The target is a bacterial four helix bundle family protein.

Target sequence: MKDNLILDKSFNFSIRVVKLYKYLCENRKEYVLSKQLVRSGTSIGVNINEAQACQSKADFIAKMCIASKEARETKYWINLLIKTDYLDKDDKHV

Starting nanobody (VHH), numbered sequentially along the chain: AVQLQASGGGFVQPGGSLRLSCAASGFTFSSYDMNWFRQAPGKEREFVSEITRKTGRTYYADSVKGRFTISRDNSKNTVYLQMNSLRAEDTATYYCAKLDFRAGQLIVDLYWGQGTQVTVSS

A model of the two together, with the target as the first chain:
Amino acid sequence: MKDNLILDKSFNFSIRVVKLYKYLCENRKEYVLSKQLVRSGTSIGVNINEAQACQSKADFIAKMCIASKEARETKYWINLLIKTDYLDKDDKHV
Amino acid sequence: AVQLQASGGGFVQPGGSLRLSCAASGFTFSSYDMNWFRQAPGKEREFVSEITRKTGRTYYADSVKGRFTISRDNSKNTVYLQMNSLRAEDTATYYCAKLDFRAGQLIVDLYWGQGTQVTVSS
Repeated sequence: MKDNLILDKSFNFSIRVVKLYKYLCENRKEYVLSKQLVRSGTSIGVNINEAQACQSKADFIAKMCIASKEARETKYWINLLIKTDYLDKDDKHV
Repeated sequence: AVQLQASGGGFVQPGGSLRLSCAASGFTFSSYDMNWFRQAPGKEREFVSEITRKTGRTYYADSVKGRFTISRDNSKNTVYLQMNSLRAEDTATYYCAKLDFRAGQLIVDLYWGQGTQVTVSS
């Protein structure tokens, strides 16, 4: 109950989405798709956060379903940006 | 530890040229994209240029395109910035940066070291 791991992970994910958005703006001058990416990507954490305050199980499930749909949309934007050469995919070493 | 040492800055008159160098250590240089950023007093740090790891493809901010050229020498673990036709607005501290980019994990992390001062004034 005290450990809110999903909130922490979703917030950290939102931070990474914002960093990717800034990179696209600054380094690639891409402002249209990146705006969609940051909207959908940060919406995941927003909906998970709102789900924690829900008073009914139905409302909680609805918020988590929205978060799931936003996650799918976020992956769509990232893949599109990679396929259109705004983002490099080749990631050999850490 | 990742270390990035930028050098080659100095005082130059408008229209002049400078070549910045950045020696890198502590990582496999050829495996990372390299960036230049700059920061003028009282301003936010801004992107200047990027050179990719594999293909050597280059990107430039609009304000420097046509005047600046980024290059890299993987055998010397060094990235360069050739700055021509310098203007007063190019005055800034210039930083090189290693880009840790892994799209599938949403990792876009810049690591930079100490900068080198470029001052363009008549």

All structures and binding effects here are computed, and it would take experiments to confirm them.

## Trial 1: R102→D

R102→D, in the binder's CDR3, leaves computed binding about where it was. The arginine rests against target V94, while the aspartate only grazes target K92. Elsewhere, binder R57 gains a salt bridge to target D85, but target K29 loses its backbone hydrogen bond with binder Y60 and its salt bridge with binder D62. These shifts may offset one another. The starting design remains the incumbent, the best design so far and the one on which each new mutation is made.

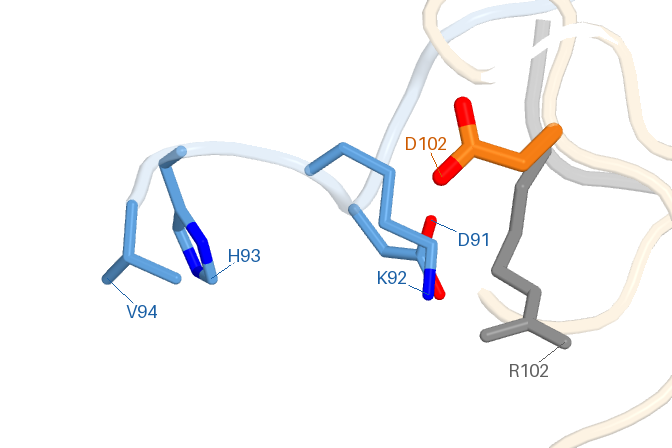
R102→D near target D91, K92, H93 and V94, with the old side chain in gray, the new one in orange and target residues in blue. The close-ups each come from a single predicted structure, whose polar contacts are dashed; a bond that most other predictions lack is treated as absent in the text.

## Trial 2: R53→G

R53→G in CDR2 brings a large predicted loss. The arginine makes only glancing contact with target D90 and D91, and the glycine variant cannot be placed reliably on the target. So light a contact hardly explains the size of the drop. The positive charge may matter near this acidic loop, or glycine may make CDR2 too flexible.

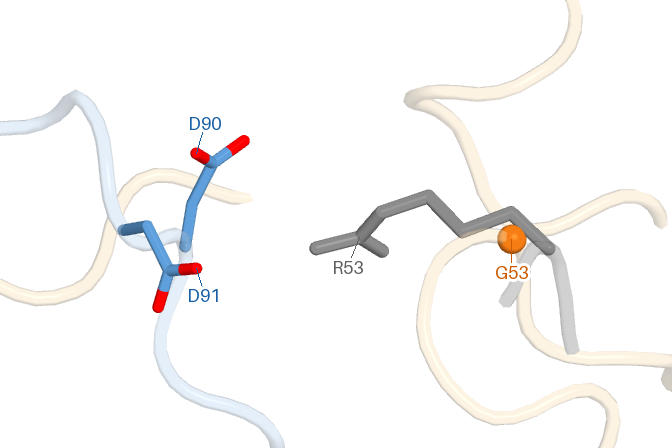
R53→G beside target D90 and D91.

## Trial 3: Y59→R

With Y59→R in CDR2, predicted affinity decreases sharply. The incumbent's tyrosine lies against target R28, whereas the variant has no trustworthy bound arrangement. An aromatic ring makes a good partner for an arginine side chain, and replacing it with another arginine probably trades that packing for charge repulsion.

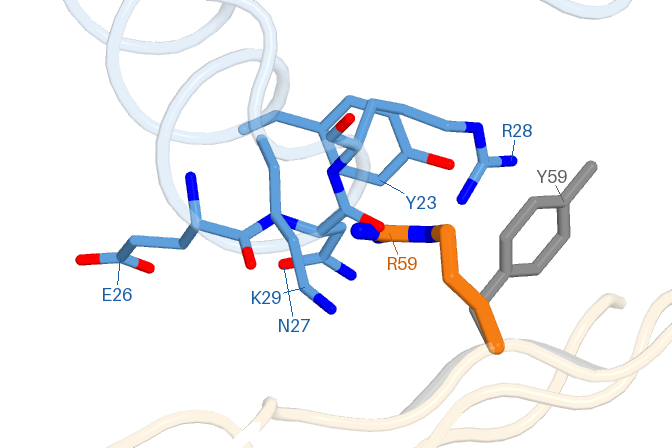
Y59→R laid onto the incumbent's pose, with target Y23, E26, N27, R28 and K29.

## Trial 4: N35→L

N35→L in CDR1 ranks far worse than the incumbent. The asparagine just reaches target N27, and the leucine variant's position is too uncertain to assign contacts. The original contact explains little, though a larger, nonpolar side chain may fit poorly next to the target's amide.

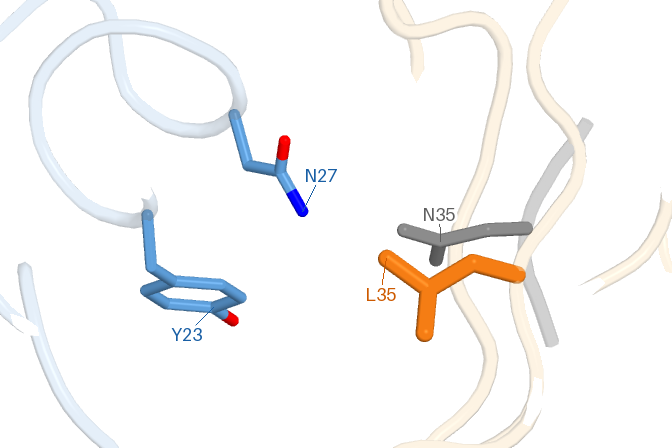
N35→L with target Y23 and N27.

## Trial 5: Y59→W

Y59→W makes no appreciable difference to predicted affinity. Tryptophan sits against target R28 as tyrosine does, although binder F47 loses its contact with target E26. This suggests that an aromatic face is what position 59 needs and that the tyrosine hydroxyl is dispensable. The incumbent keeps Y59.

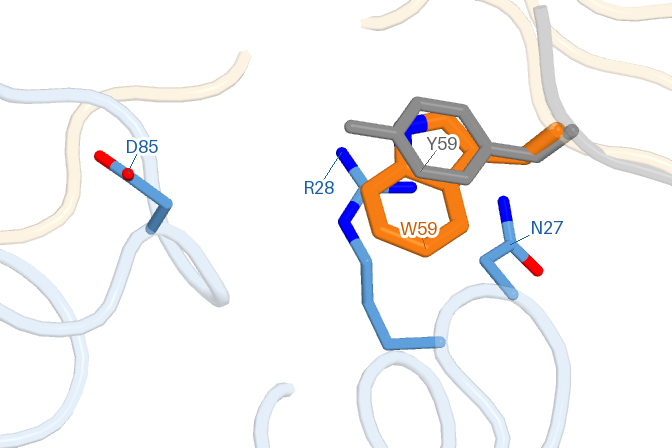
Y59→W among target N27, R28 and D85.

## Trial 6: V108→I

After V108→I in CDR3, computed binding goes down. The valine nestles against L20 and Y23 on a target helix, but no dependable pose emerges for the isoleucine variant. Both side chains are hydrophobic and β-branched, so the likely issue is size: there may be no room for an extra methylene group.

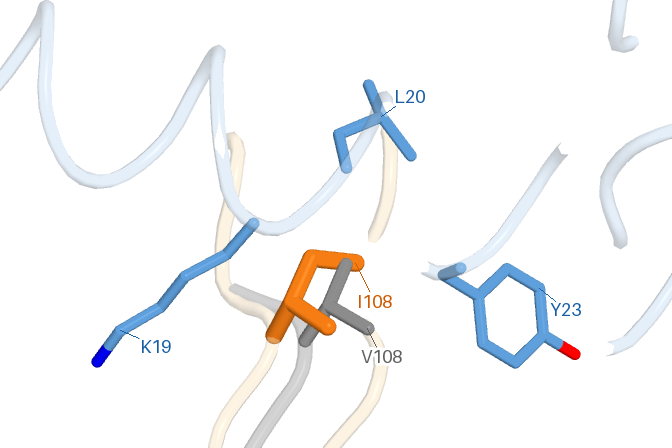
V108→I next to target K19, L20 and Y23.

## Trial 7: E50→L

E50→L in CDR2 is predicted to destabilize the complex severely. The glutamate hydrogen-bonds to target Y23 and N27, leans on that same tyrosine, and forms a salt bridge with target R28. How the variant would sit is unresolved. Leucine has similar bulk but can supply neither the hydrogen bonds nor the charge, which probably accounts for the loss.

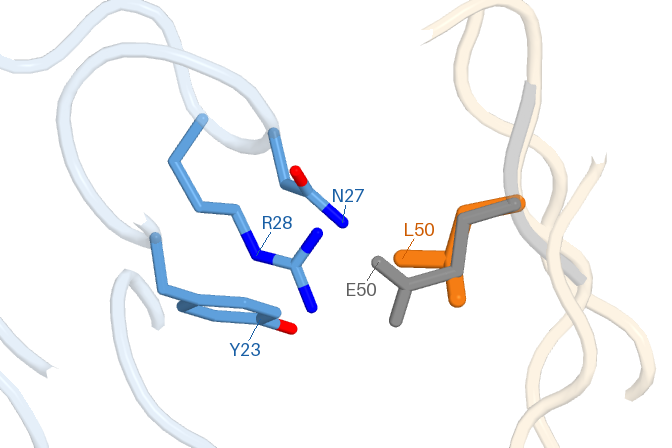
E50→L superimposed on the incumbent's pose, with target Y23, N27 and R28.

## Trial 8: D109→Y

D109→Y in CDR3 gives a steep predicted loss. The aspartate forms a salt bridge with target K19, and the tyrosine variant has no well-defined placement. A neutral ring cannot preserve that charge pairing, and its bulk may also be hard to accommodate beside the helix.

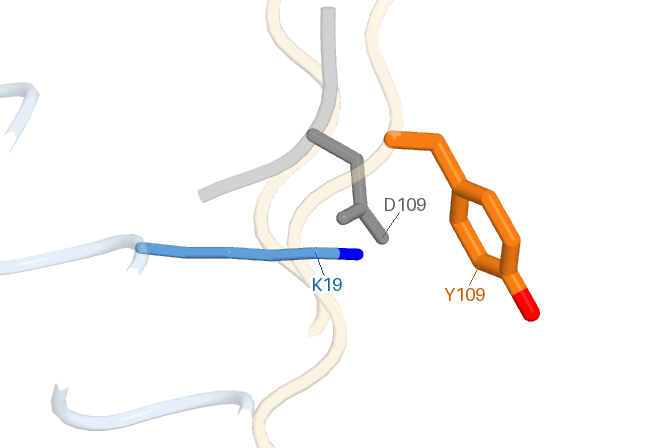
D109→Y laid over the incumbent's pose, beside target K19.

## Trial 9: D109→E

D109→E ranks worse than the incumbent. Glutamate retains the charge that pairs the aspartate with target K19, yet the modelled complex is too uncertain to show whether the salt bridge survives. The setback is smaller than with tyrosine, suggesting that negative charge helps but that the shorter reach of aspartate matters too.

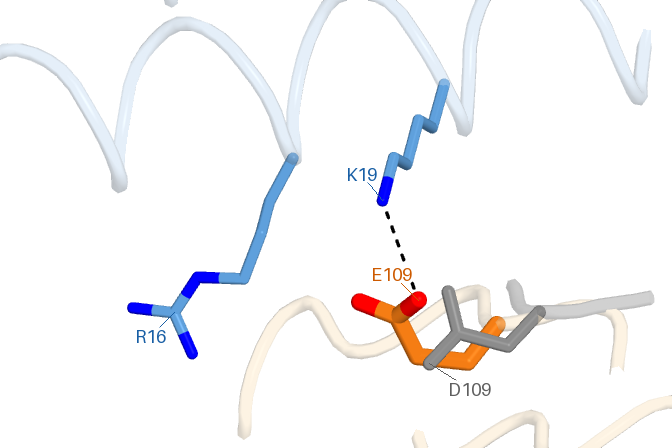
D109→E with target R16 and K19.

## Trial 10: Y59→N

With Y59→N, computed binding goes down a long way. The ring that covers target R28 is gone, and the variant cannot be positioned with confidence. Asparagine is uncharged, so repulsion cannot be the whole story at this position. Taken with the arginine and tryptophan variants, the result points to a need for a broad aromatic surface.

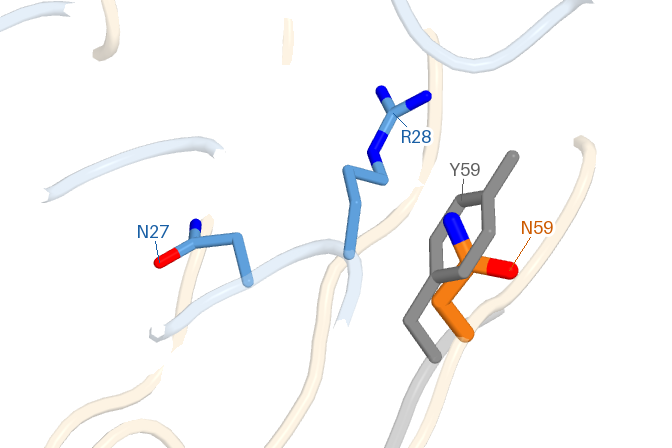
Y59→N near target N27 and R28.

## Trial 11: E50→I

E50→I causes a large decrease in predicted affinity. Isoleucine cannot reproduce the glutamate's polar links to target Y23, N27 and R28, and its own contacts are undetermined. Since leucine fares similarly, the missing carboxylate is a likelier cause than the particular branching of the replacement.

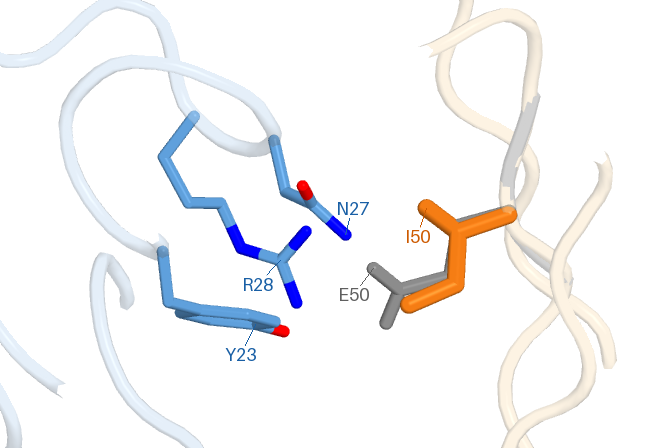
E50→I overlaid on the incumbent's pose, with target Y23, N27 and R28.

## Trial 12: F101→D

F101→D in CDR3 is predicted to destabilize the complex greatly. The phenylalanine spans a target helix and loop, touching L20 and Y23 on the former and L87 and D88 on the latter. The variant yields no reliable structure of the complex. Aspartate would presumably leave this largely hydrophobic patch unfilled while bringing a negative charge close to target D88.

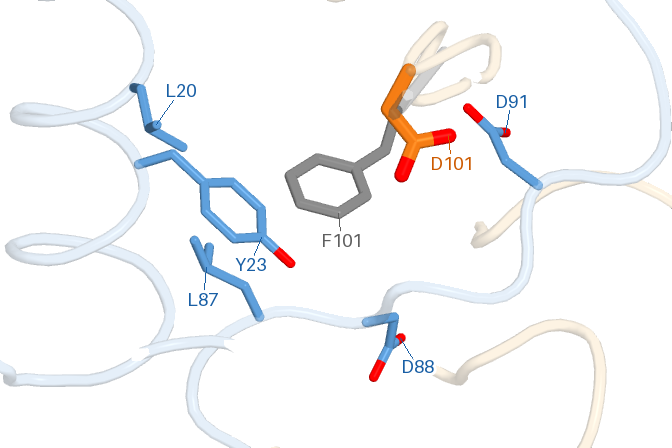
F101→D placed on the incumbent's pose, among target L20, Y23, L87, D88 and D91.

## Trial 13: N35→T

N35→T ranks far worse. The asparagine's slight contact with target N27 again says little about why, and the variant's binding mode is unclear. Threonine is small and polar, so bulk or hydrophobicity alone cannot explain both losses here. The shape of the asparagine amide may matter, either to the interface or to the nanobody's own structure.

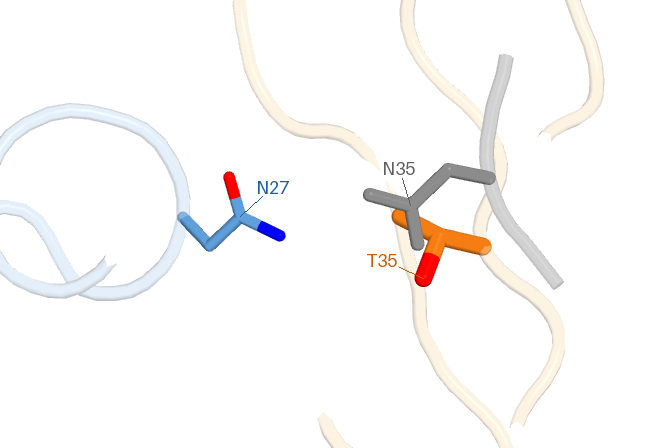
N35→T beside target N27.

## Trial 14: R102→S

R102→S produces a predicted gain. Where the arginine lies against target V94, the serine hydrogen-bonds to target D90, and binder L106 also picks up contact with target L20. Aspartate at position 102 brings no benefit, so simply removing the arginine seems insufficient. A small, neutral hydrogen-bond donor appears to suit this acidic loop better. The variant becomes the incumbent, and S102 is carried forward.

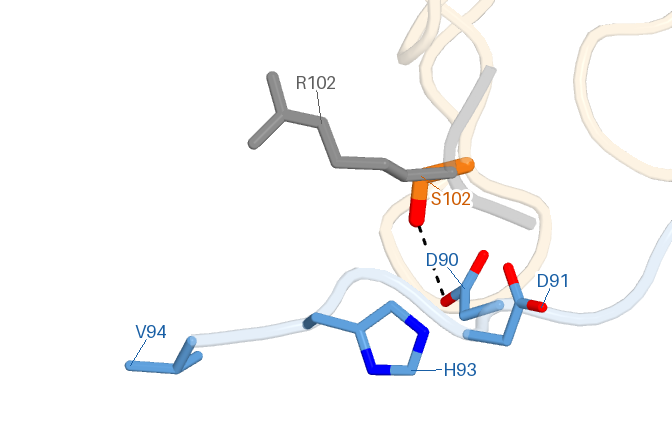
R102→S with target D90, D91, H93 and V94.

## Trial 15: D33→H

When D33→H is added in CDR1, computed binding goes up. The aspartate holds a negative charge close to that of target D88, whereas the histidine settles against D88 and hydrogen-bonds to it. The gain plausibly comes from both relieving the repulsion and adding a favorable contact, though this trial cannot separate the two. The incumbent now carries R102→S + D33→H.

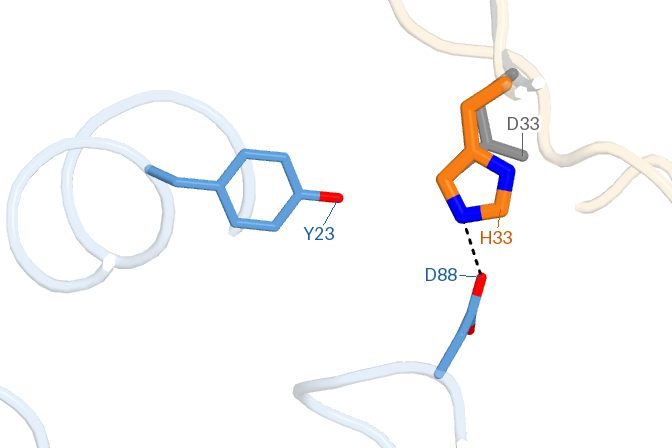
D33→H near target Y23 and D88.

## Trial 16: S30→N

S30→N in CDR1 ranks about level with the incumbent. Neither the serine nor the asparagine keeps up any contact with the target, which fits a polar exchange outside the interface having little effect. The mutation is not kept.

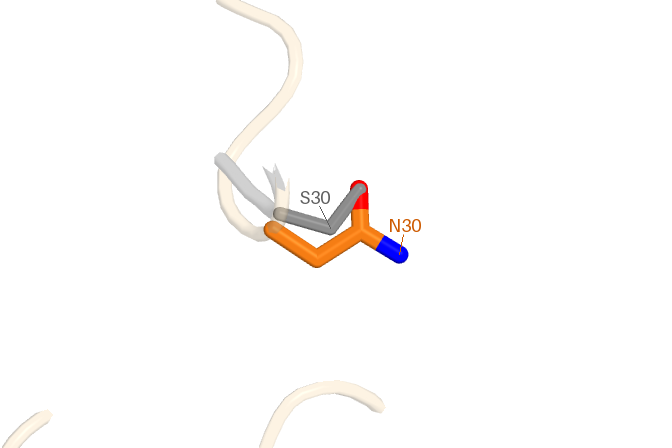
S30→N, with no target residue near enough to be drawn.

## Trial 17: R53→G

R53→G, this time on the R102→S + D33→H background, decreases predicted affinity. In this incumbent the arginine hydrogen-bonds to the backbone of target K89 and forms a salt bridge with target D91. Glycine makes no lasting contact. The loss is less severe than in trial 2, but the contacts give clearer support to the idea that the arginine helps hold the acidic loop. R53 stays.

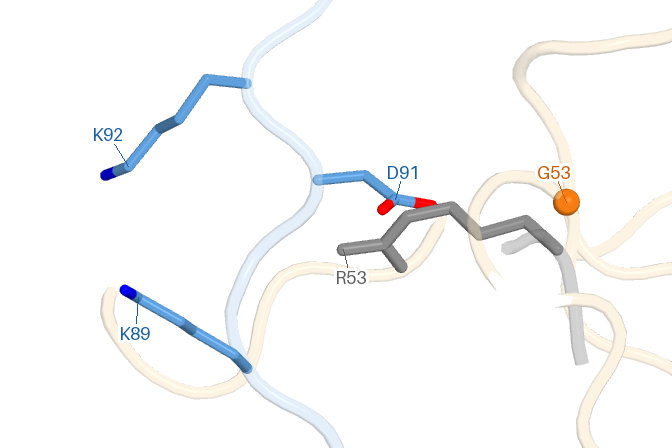
R53→G with target K89, D91 and K92.

## Trial 18: L106→V

L106→V in CDR3 is predicted to stabilize the complex. The leucine contacts target F13, R16 and I78. Valine keeps F13 and R16, gives up I78, and adds target V17 and L20 along with a backbone hydrogen bond to R16. Elsewhere, binder D62 no longer packs against target K29. The shorter side chain may let CDR3 sit closer to the helix, bringing the main chain within hydrogen-bonding reach. This variant becomes the incumbent.

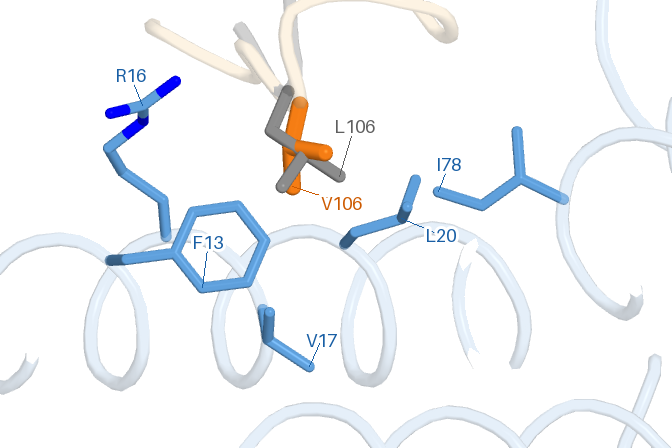
L106→V among target F13, R16, V17, L20 and I78.

## The best design

The top-ranked design carries D33→H + R102→S + L106→V. It ranks far better than the starting design, and its interface is predicted with confidence.

Final sequence: AVQLQASGGGFVQPGGSLRLSCAASGFTFSSYHMNWFRQAPGKEREFVSEITRKTGRTYYADSVKGRFTISRDNSKNTVYLQMNSLRAEDTATYYCAKLDFSAGQVIVDLYWGQGTQVTVSS

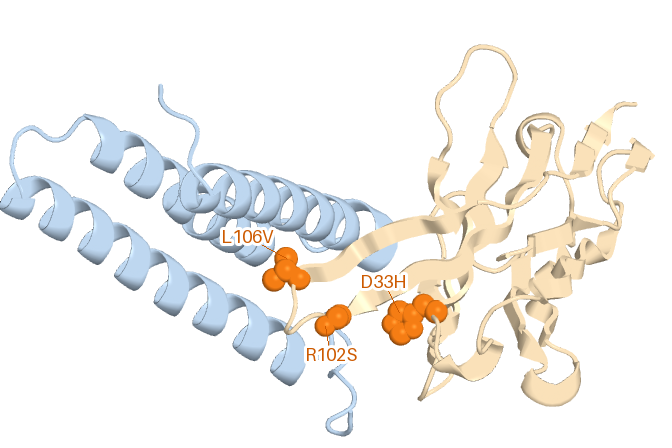
The whole final complex, with the target in pale blue, the binder in pale orange and the side chains changed by D33→H + R102→S + L106→V as orange spheres.

## What this target wants from a binder

The predictions favor closely fitted hydrophobic side chains in CDR3. Binder V106 and V108 cover the target helix from F13 to Y23, binder L99 and F101 also meet target Y23, and binder A103 lies against target I82 and L87. Size appears to matter, since valine ranks above leucine at 106 and above isoleucine at 108.

Further polar and aromatic contacts line that helix. The predictions favor binder E50 facing target Y23, N27 and R28, an aromatic residue at binder position 59 against target R28, and binder D109 opposite target K19. Binder N35, which hydrogen-bonds to target N27 in the final model, is preferred over both replacements tried. The framework takes part as well, with binder F47 against target E26 and N27, and binder Y60 and D62 engaging target K29.

At the target's acidic loop, hydrogen-bond donors and positive charge are favored in specific places: binder H33 for target D88, binder S102 and the adjoining backbone for target D90, and binder R53 and K54 for target D91.

On these predictions, a binder should avoid aspartate at 33 or 101 near target D88, aliphatic replacements for E50, glycine at 53, loss of the ring at 59, and larger side chains at 108 or 109. Asparagine at 30 and tryptophan at 59 are tolerated but offer no predicted gain.